The target was the EIIA 1 component of the phosphoenolpyruvate-dependent sugar phosphotransferase system of Schaalia georgiae.

Target sequence: MSPAVRSPLPGEAAALDSVDDPVFAGGVVGPGLALRPPTGRRLDVLAPVTGTIVKTTPHAFVVRADDGAAVLVHLGIDTVALRGQGFEAVARQGERVDAGQVVCRWDPSGALDSGLDVVSPVVVLEPVGAAIEPAIPVPSAVGAGDALFTII

Starting minibinder sequence: SAQKKRLKTLKSNKNLAGMSPEEKKEMFDKARAMLKKHGFATKEAMEAIDELEKLVEEADKAQ

Folding the sequences together gives this model.
Amino acid sequence: MSPAVRSPLPGEAAALDSVDDPVFAGGVVGPGLALRPPTGRRLDVLAPVTGTIVKTTPHAFVVRADDGAAVLVHLGIDTVALRGQGFEAVARQGERVDAGQVVCRWDPSGALDSGLDVVSPVVVLEPVGAAIEPAIPVPSAVGAGDALFTII
Amino acid sequence: SAQKKRLKTLKSNKNLAGMSPEEKKEMFDKARAMLKKHGFATKEAMEAIDELEKLVEEADKAQ
Repeated sequence: MSPAVRSPLPGEAAALDSVDDPVFAGGVVGPGLALRPPTGRRLDVLAPVTGTIVKTTPHAFVVRADDGAAVLVHLGIDTVALRGQGFEAVARQGERVDAGQVVCRWDPSGALDSGLDVVSPVVVLEPVGAAIEPAIPVPSAVGAGDALFTII
Repeated sequence: SAQKKRLKTLKSNKNLAGMSPEEKKEMFDKARAMLKKHGFATKEAMEAIDELEKLVEEADKAQ
């Protein structure tokens, strides 16, 4: 049993199948949960696990945990269209991070102004056999850094 | 198997239930592209998606 995946954002944790994007909602890239963050301020986005950042874009990052699990944090839906607007990089690709360490900062207001959904999937990119167990009732409120789910 | 569990999840997904075979193919192509974009296009990941797509296609034909 892996250590808990920590919420990278505050807000409401929701079932992944509630995301209006079939790639995430269908679980094709892996299991996980989604977060609906507050929208009235700039947010610190936290590493969900201790490990190495293996990929970053302005709106998404992947951390590979020490046990080999890769966790994708994807900020909003279709937010690649913002071309980095509203996002500030803090940690860099290749950098080792601790769970709870700030990886980037995000002001969701730009996504909302563009008509985009700010719901943010947190998914395990484990191609075979991965499942998750929520650490909390779903849906429910979470704080940034709270235990969100475990990989089982 | 893990892929059979994923198939069950996909079949229960409301966004998938109304999709044509062509739309499902596009979904799988988008999933592959997402893994490539994020640097997680490993052999294991691509094989898992390929297997799942095959299972979905077989399920659609069997009715």

All structures were computed, and every judgment of binding came from a predicted score for the interface, not from measurement.

The first step changed the binder's Arg6, in helix 1, to histidine (Arg6His). The arginine had hydrogen-bonded to the backbone of target Glu126. The change was predicted to be harmful, and the starting design remained the template. The variant could not be placed reliably on the target; histidine may have been too short to serve the same role.

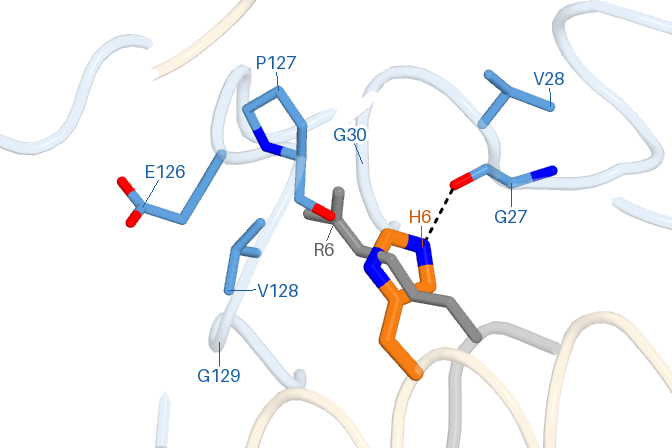
Arg6His near target Glu126 and Pro127, with the old side chain gray, the new one orange and target residues blue. Dashes in these pictures mark polar contacts in a single prediction; the discussion ignores those that don't recur across predictions.

Phe28Leu altered a helix 3 residue that rested against target Val28. It was expected to reduce affinity and was dropped. No dependable pose emerged, which suggested that a smaller hydrophobic group could not replace the ring, either at the interface or in the binder's own packing.

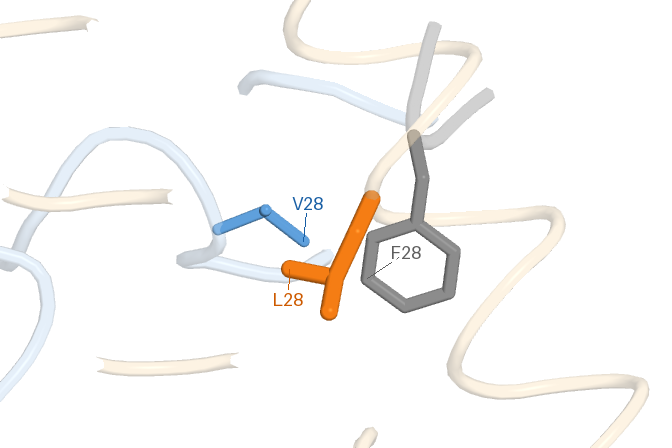
Phe28Leu beside target Val28.

Next, Arg6Tyr was combined with Leu35Ile. Arg6 bonded to the target backbone, while Leu35, in helix 3, contacted target Val29 and Leu125. The pair was inferior by the score. Its binding mode was uncertain, and either the lost arginine or isoleucine's different branching could have been responsible.

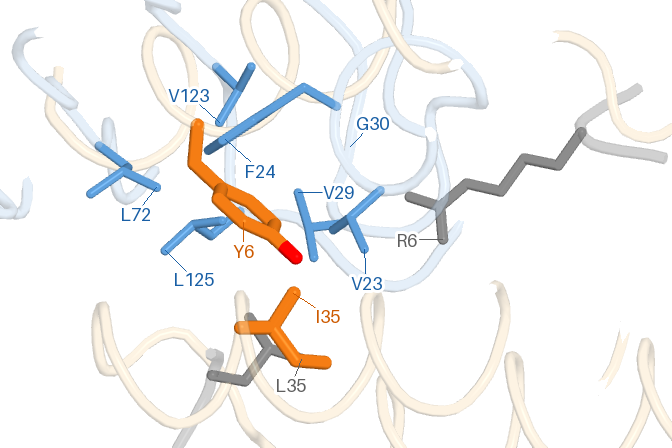
Arg6Tyr and Leu35Ile, laid onto the earlier design's pose, with target Phe24, Val29 and Leu125.

Asn13Tyr and Phe40Ile changed two loop residues. Asn13 had touched target Ala25 and hydrogen-bonded to its backbone, and Phe40 had lain against target Ala70 and Leu125. Together the changes were predicted to destabilize the complex. Without a trustworthy pose, their effects could not be separated.

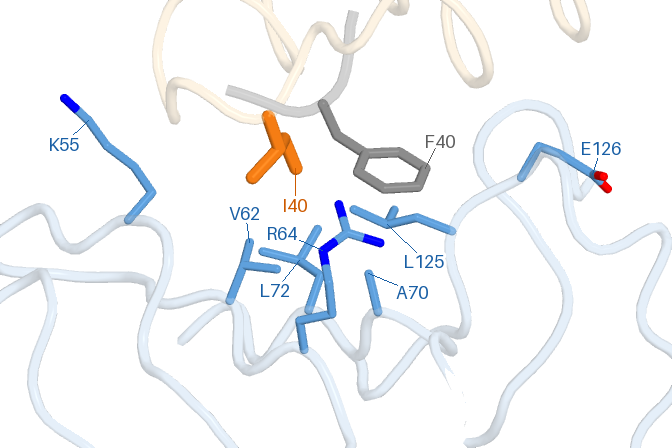
Phe40Ile among target Val62, Ala70 and Leu125.

Ala2Leu enlarged a helix 1 residue that touched target Gly129. It was predicted to be harmless but no help, so the template stood. Leucine met the same glycine, which probably offered little extra surface to bury.

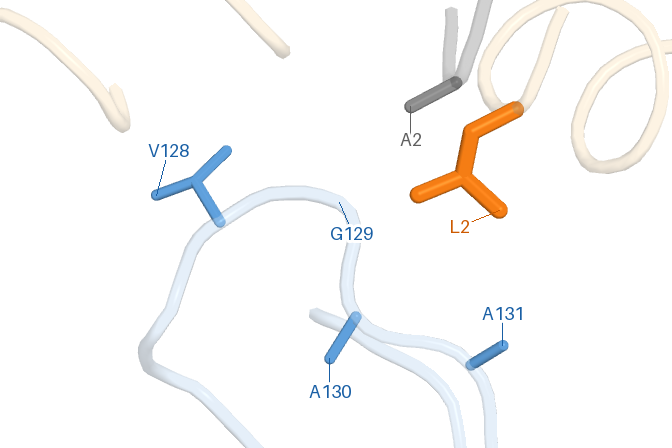
Ala2Leu near target Val128 and Gly129.

Asn15Gln lengthened a helix 2 side chain that hydrogen-bonded to the backbone of target Val19. The variant was superior by the score and became the template. Glutamine kept the same bond. Its extra methylene may have allowed a more comfortable geometry, although the contacts showed no difference.

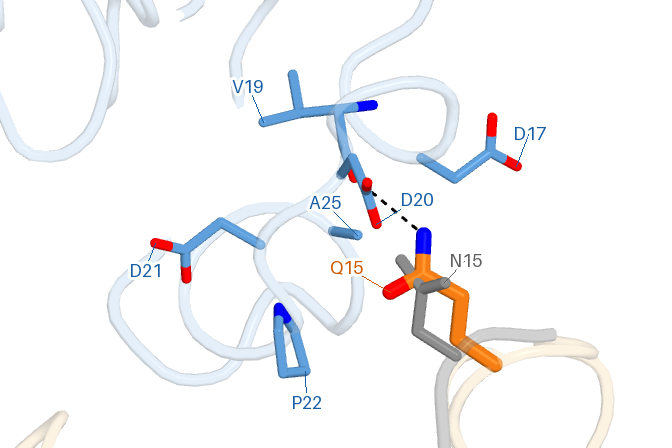
Asn15Gln near target Val19 and Asp20.

Phe40Met followed. In this template the ring lay across target Val54, Val62, Arg64, Ala70, Leu125 and Glu126. Affinity was expected to stay about the same, and phenylalanine was retained. Methionine touched only Ala70 and Leu125, but binder Arg6 gained contact with target Pro127, and binder His38 with target Lys55, perhaps in compensation.

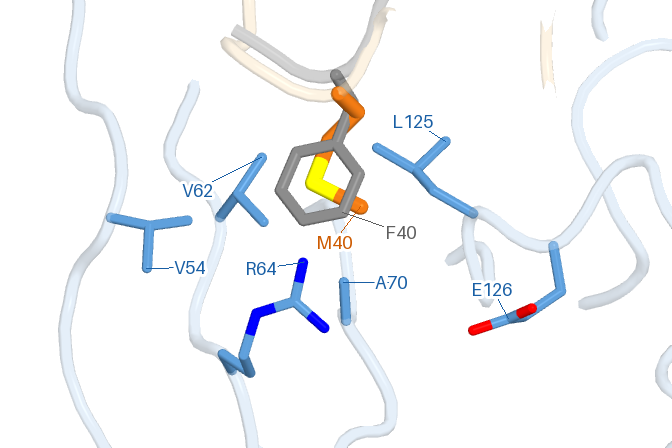
Phe40Met with target Val62, Ala70 and Leu125.

The next step paired Glu26Lys with Lys37Phe, both in helix 3. Glu26 had no persistent target contact, and Lys37 only grazed target Lys55, His59 and Val80. The pair was predicted to boost binding, and both changes entered the template. Phe37 packed against target Thr57 and made a backbone hydrogen bond to Lys55. Lys26 stayed out of contact, but binder Lys30 formed a salt bridge with target Asp21 and touched Val23. Removing a positive charge near Lys55 or a negative one near Lys30 could each have contributed.

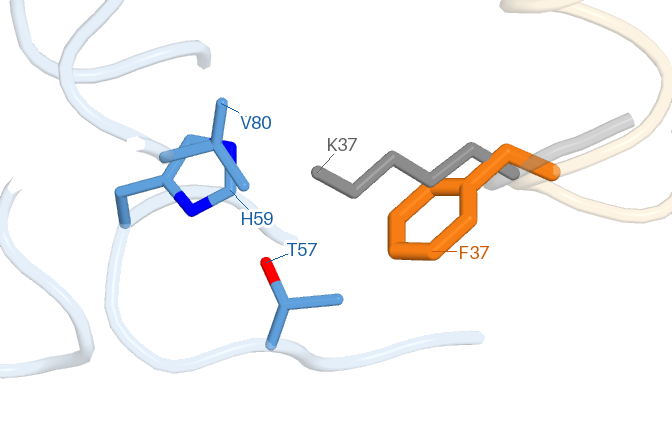
Lys37Phe beside target Thr57, His59 and Val80.

Arg6Phe and Gln15Glu replaced two side chains that bonded to the target backbone, Arg6 now at Gly27 and Val28, and Gln15 at Val19. They were predicted to diminish binding sharply and were discarded. Phe6 touched Val28 but could not form side-chain hydrogen bonds, while Glu15 lost its bond and brought a negative charge close to target Asp20. Lost bonds and repulsion were both plausible causes.

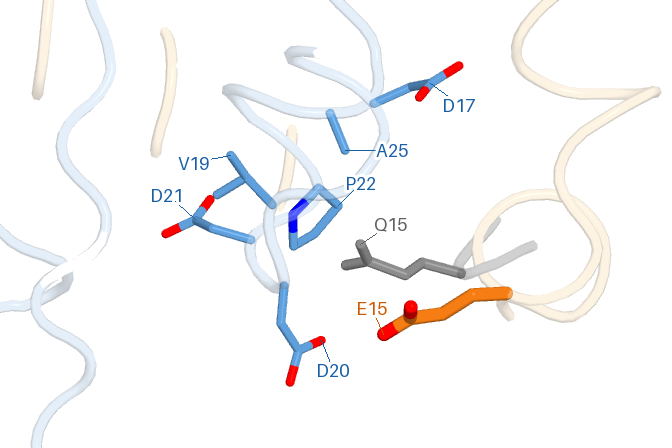
Gln15Glu near target Val19, Asp20 and Asp21.

Phe28Ser exchanged the ring on target Val28 for a small polar group. The variant was far inferior by the score, and no pose could be assigned with confidence. Together with the leucine result, this implied that the position needed a large hydrophobic side chain.

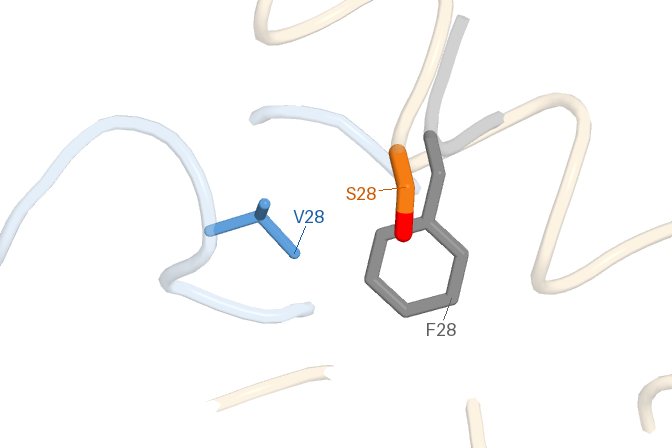
Phe28Ser beside target Val28.

Arg6His was then tried on the current template, where arginine bonded to the backbone of target Gly27 and Val28. It was again predicted to be harmful. Histidine bonded to the backbone of Gly26 and Gly27 instead, while binder Phe40 lost contact with target Glu126, and binder Glu44 with target Val128. A hydrogen bond alone was apparently insufficient; arginine's reach or charge probably mattered too.

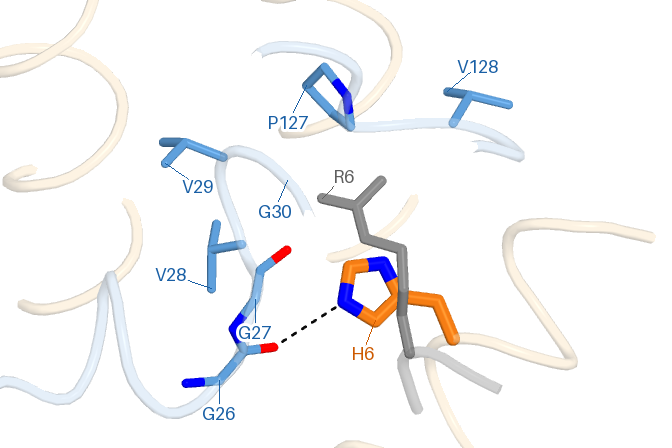
Arg6His along target Gly26, Gly27 and Val28.

Met34Trp enlarged a helix 3 residue that packed against target Val23, Phe24 and Val29. The change was expected to reduce affinity and was not kept. Tryptophan reached target Leu72, His74 and Leu125 as well as Phe24 and Val29, but binder Met27 lost Val23 and binder His38 lost Leu72. The bulky indole seemed to win its contacts at its neighbors' expense.

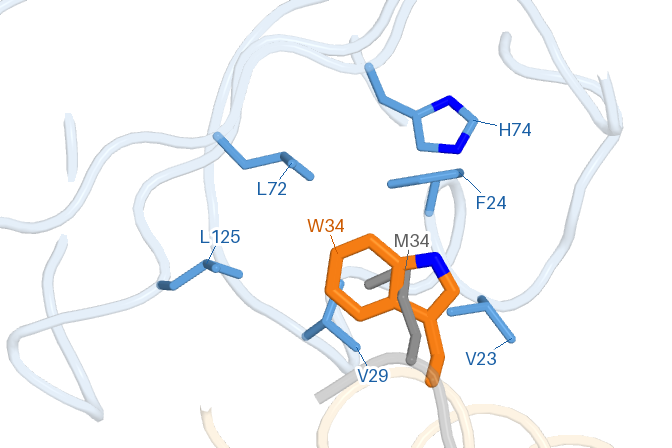
Met34Trp among target Phe24, Val29, Leu72 and His74.

Phe37Glu and His38Tyr changed adjacent helix 3 residues. Phe37 had touched target Thr57 and bonded through the backbone to Lys55, and His38 had touched target Leu72. The pair was roughly level by the score, leaving the template as it was. Glu37 only brushed Lys55 and Thr57, whereas Tyr38 spread over target Lys55, Ala60, Val62 and Leu72. A gain at one position may have offset a loss at the other.

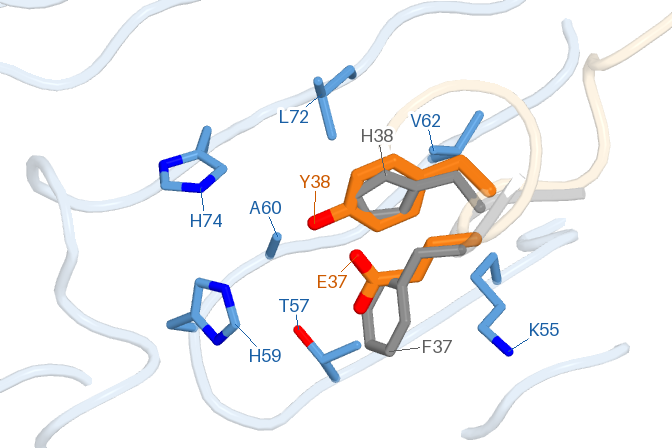
Phe37Glu and His38Tyr near target Lys55, Thr57, Val62 and Leu72.

Glu44His changed a helix 4 residue lying against target Val128. It was predicted to be harmless, though it offered no reason to replace the template. Histidine kept the contact, which evidently did not require an acid. The salt bridge from binder Lys30 to target Asp21 disappeared without an apparent penalty.

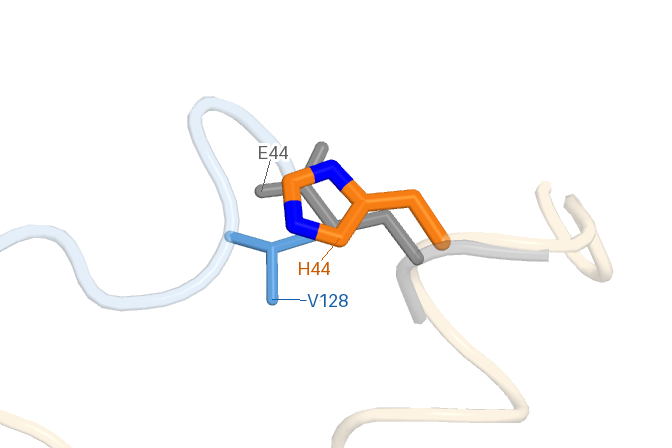
Glu44His beside target Val128.

Leu35Phe and Phe40Leu swapped two residues, the leucine on target Val29 and the ring spanning target Val54, Val62, Ala70, Leu125 and Glu126. The swap was predicted to destabilize the complex. Phe35 added target Leu125 and Pro127, but Leu40 held only Ala70 and Leu125, and binder Ala31 and His38 lost contacts. The same side chains probably fitted less well in reversed positions, though neither change was tested alone.

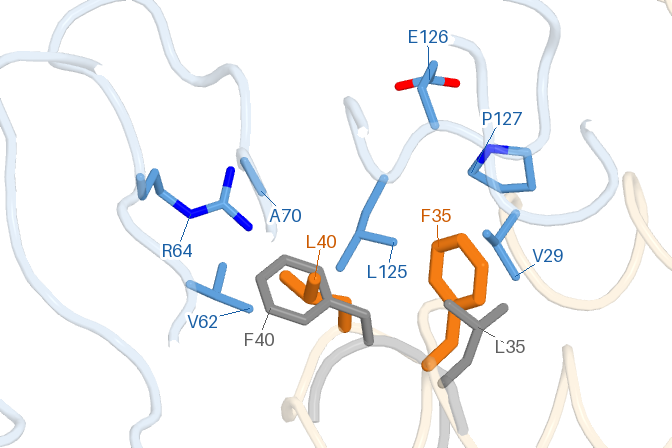
Leu35Phe and Phe40Leu near target Val29, Ala70 and Leu125.

Met34Leu returned to the residue that contacted target Val23, Phe24 and Val29. It was expected to enhance affinity and was carried forward. Leucine touched only Phe24, while binder His38 gained target Ala60 and binder Ala31 lost Val23. Given the tryptophan result, a compact fit seemed to matter more than broad contact here. Leucine's smaller loss of flexibility on binding may also have helped.

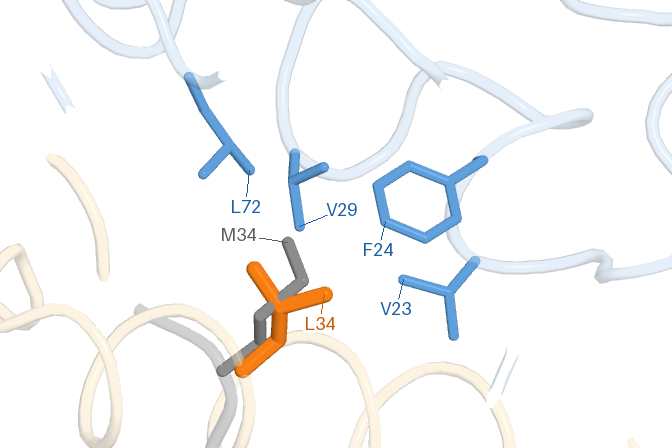
Met34Leu among target Val23, Phe24 and Val29.

Leu10Ile came with Gly18Ala. Leu10, in helix 1, rested on target Gly26, and Gly18, in helix 2, made no lasting target contact. The pair was predicted to be helpful and joined the template. Ile10 barely reached Gly26, and Ala18 remained out of contact. Binder Asn13 moved its hydrogen bond from the backbone of target Ala25 to that of Asp17, and Ala31 regained Val23. Alanine may have steadied its helix, but the contacts neither explained the gain nor assigned it to one change.

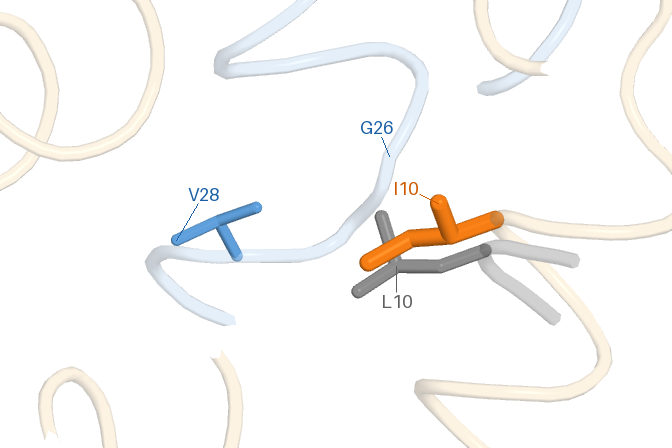
Leu10Ile near target Gly26 and Val28.

Thr9Ile, in helix 1, was combined with Phe40Met. Thr9 had touched target Gly26, and Phe40 had covered the patch around target Val62 and Leu125. The pair was predicted to diminish binding. Ile9 only skimmed target Ala25 and Gly26, while Met40 contacted Arg64, Ala70 and Leu125. Since methionine had been tolerated alone, suspicion fell on Thr9Ile, although that comparison involved an older template.

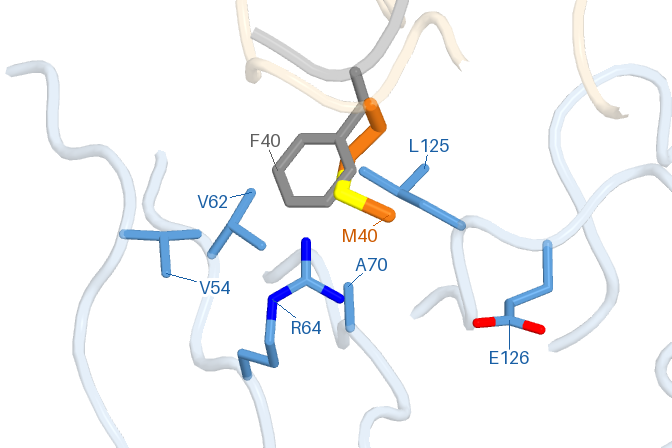
Phe40Met with target Arg64, Ala70 and Leu125.

Leu16Val was also paired with Phe40Met. Leu16, in helix 2, lay against target Pro22, and Phe40 occupied the same patch as before. Predicted binding was essentially unchanged, and neither change was adopted. Val16 scarcely reached Pro22 or Gly26, and Met40 touched Val62, Leu125 and Glu126. Binder Ile10 gained target Val28 and Asn13 returned to Ala25, shifts that may have balanced the losses.

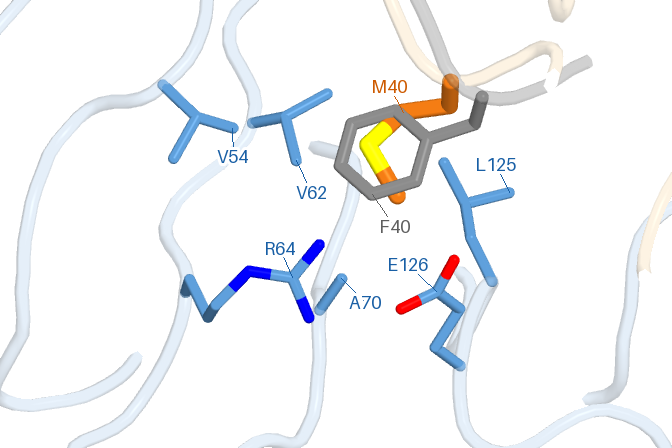
Phe40Met with target Val62, Leu125 and Glu126.

The best design was therefore the template carrying Leu10Ile, Asn15Gln, Gly18Ala, Glu26Lys, Met34Leu and Lys37Phe. It was far superior to the starting design by the score, and its interface was modelled with confidence.

Final sequence: SAQKKRLKTIKSNKQLAAMSPEEKKKMFDKARALLKFHGFATKEAMEAIDELEKLVEEADKAQ

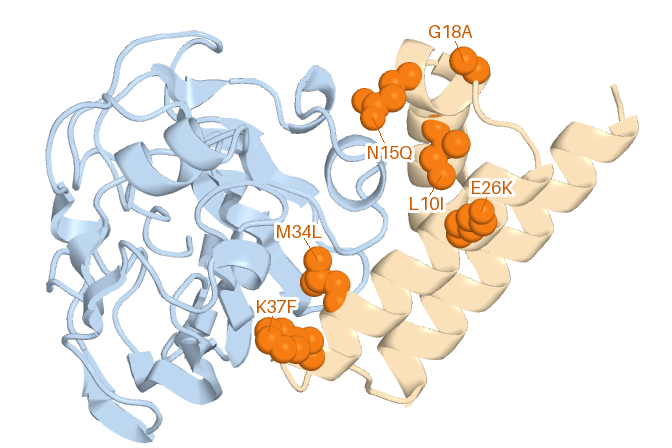
The final complex, with the target pale blue, the binder pale orange and the side chains that differ from the start as orange spheres.

Overall, the predictions favored a hydrophobic helix 3 face, built from binder Met27, Phe28, Ala31, Leu34 and Leu35, against target Pro22, Val23, Phe24, Val28 and Val29. Position 28 did best with its aromatic ring and position 34 with compact leucine. On the neighboring target strands, they favored phenylalanine or methionine at binder position 40, over Leu125. Phe37 beside target Thr57 belonged to a favorable pair of changes but was not shown to be essential.

Around this core, the predictions favored long hydrogen-bonding side chains directed at the target backbone: arginine at binder position 6 for the Gly27 loop, and uncharged glutamine at position 15 for Val19. Binder positions 2 and 44 tolerated the changes tried. The predictions argued against shrinking Phe28, crowding position 34 with tryptophan, replacing Arg6 with a ring and, less certainly, placing an acid next to target Asp20.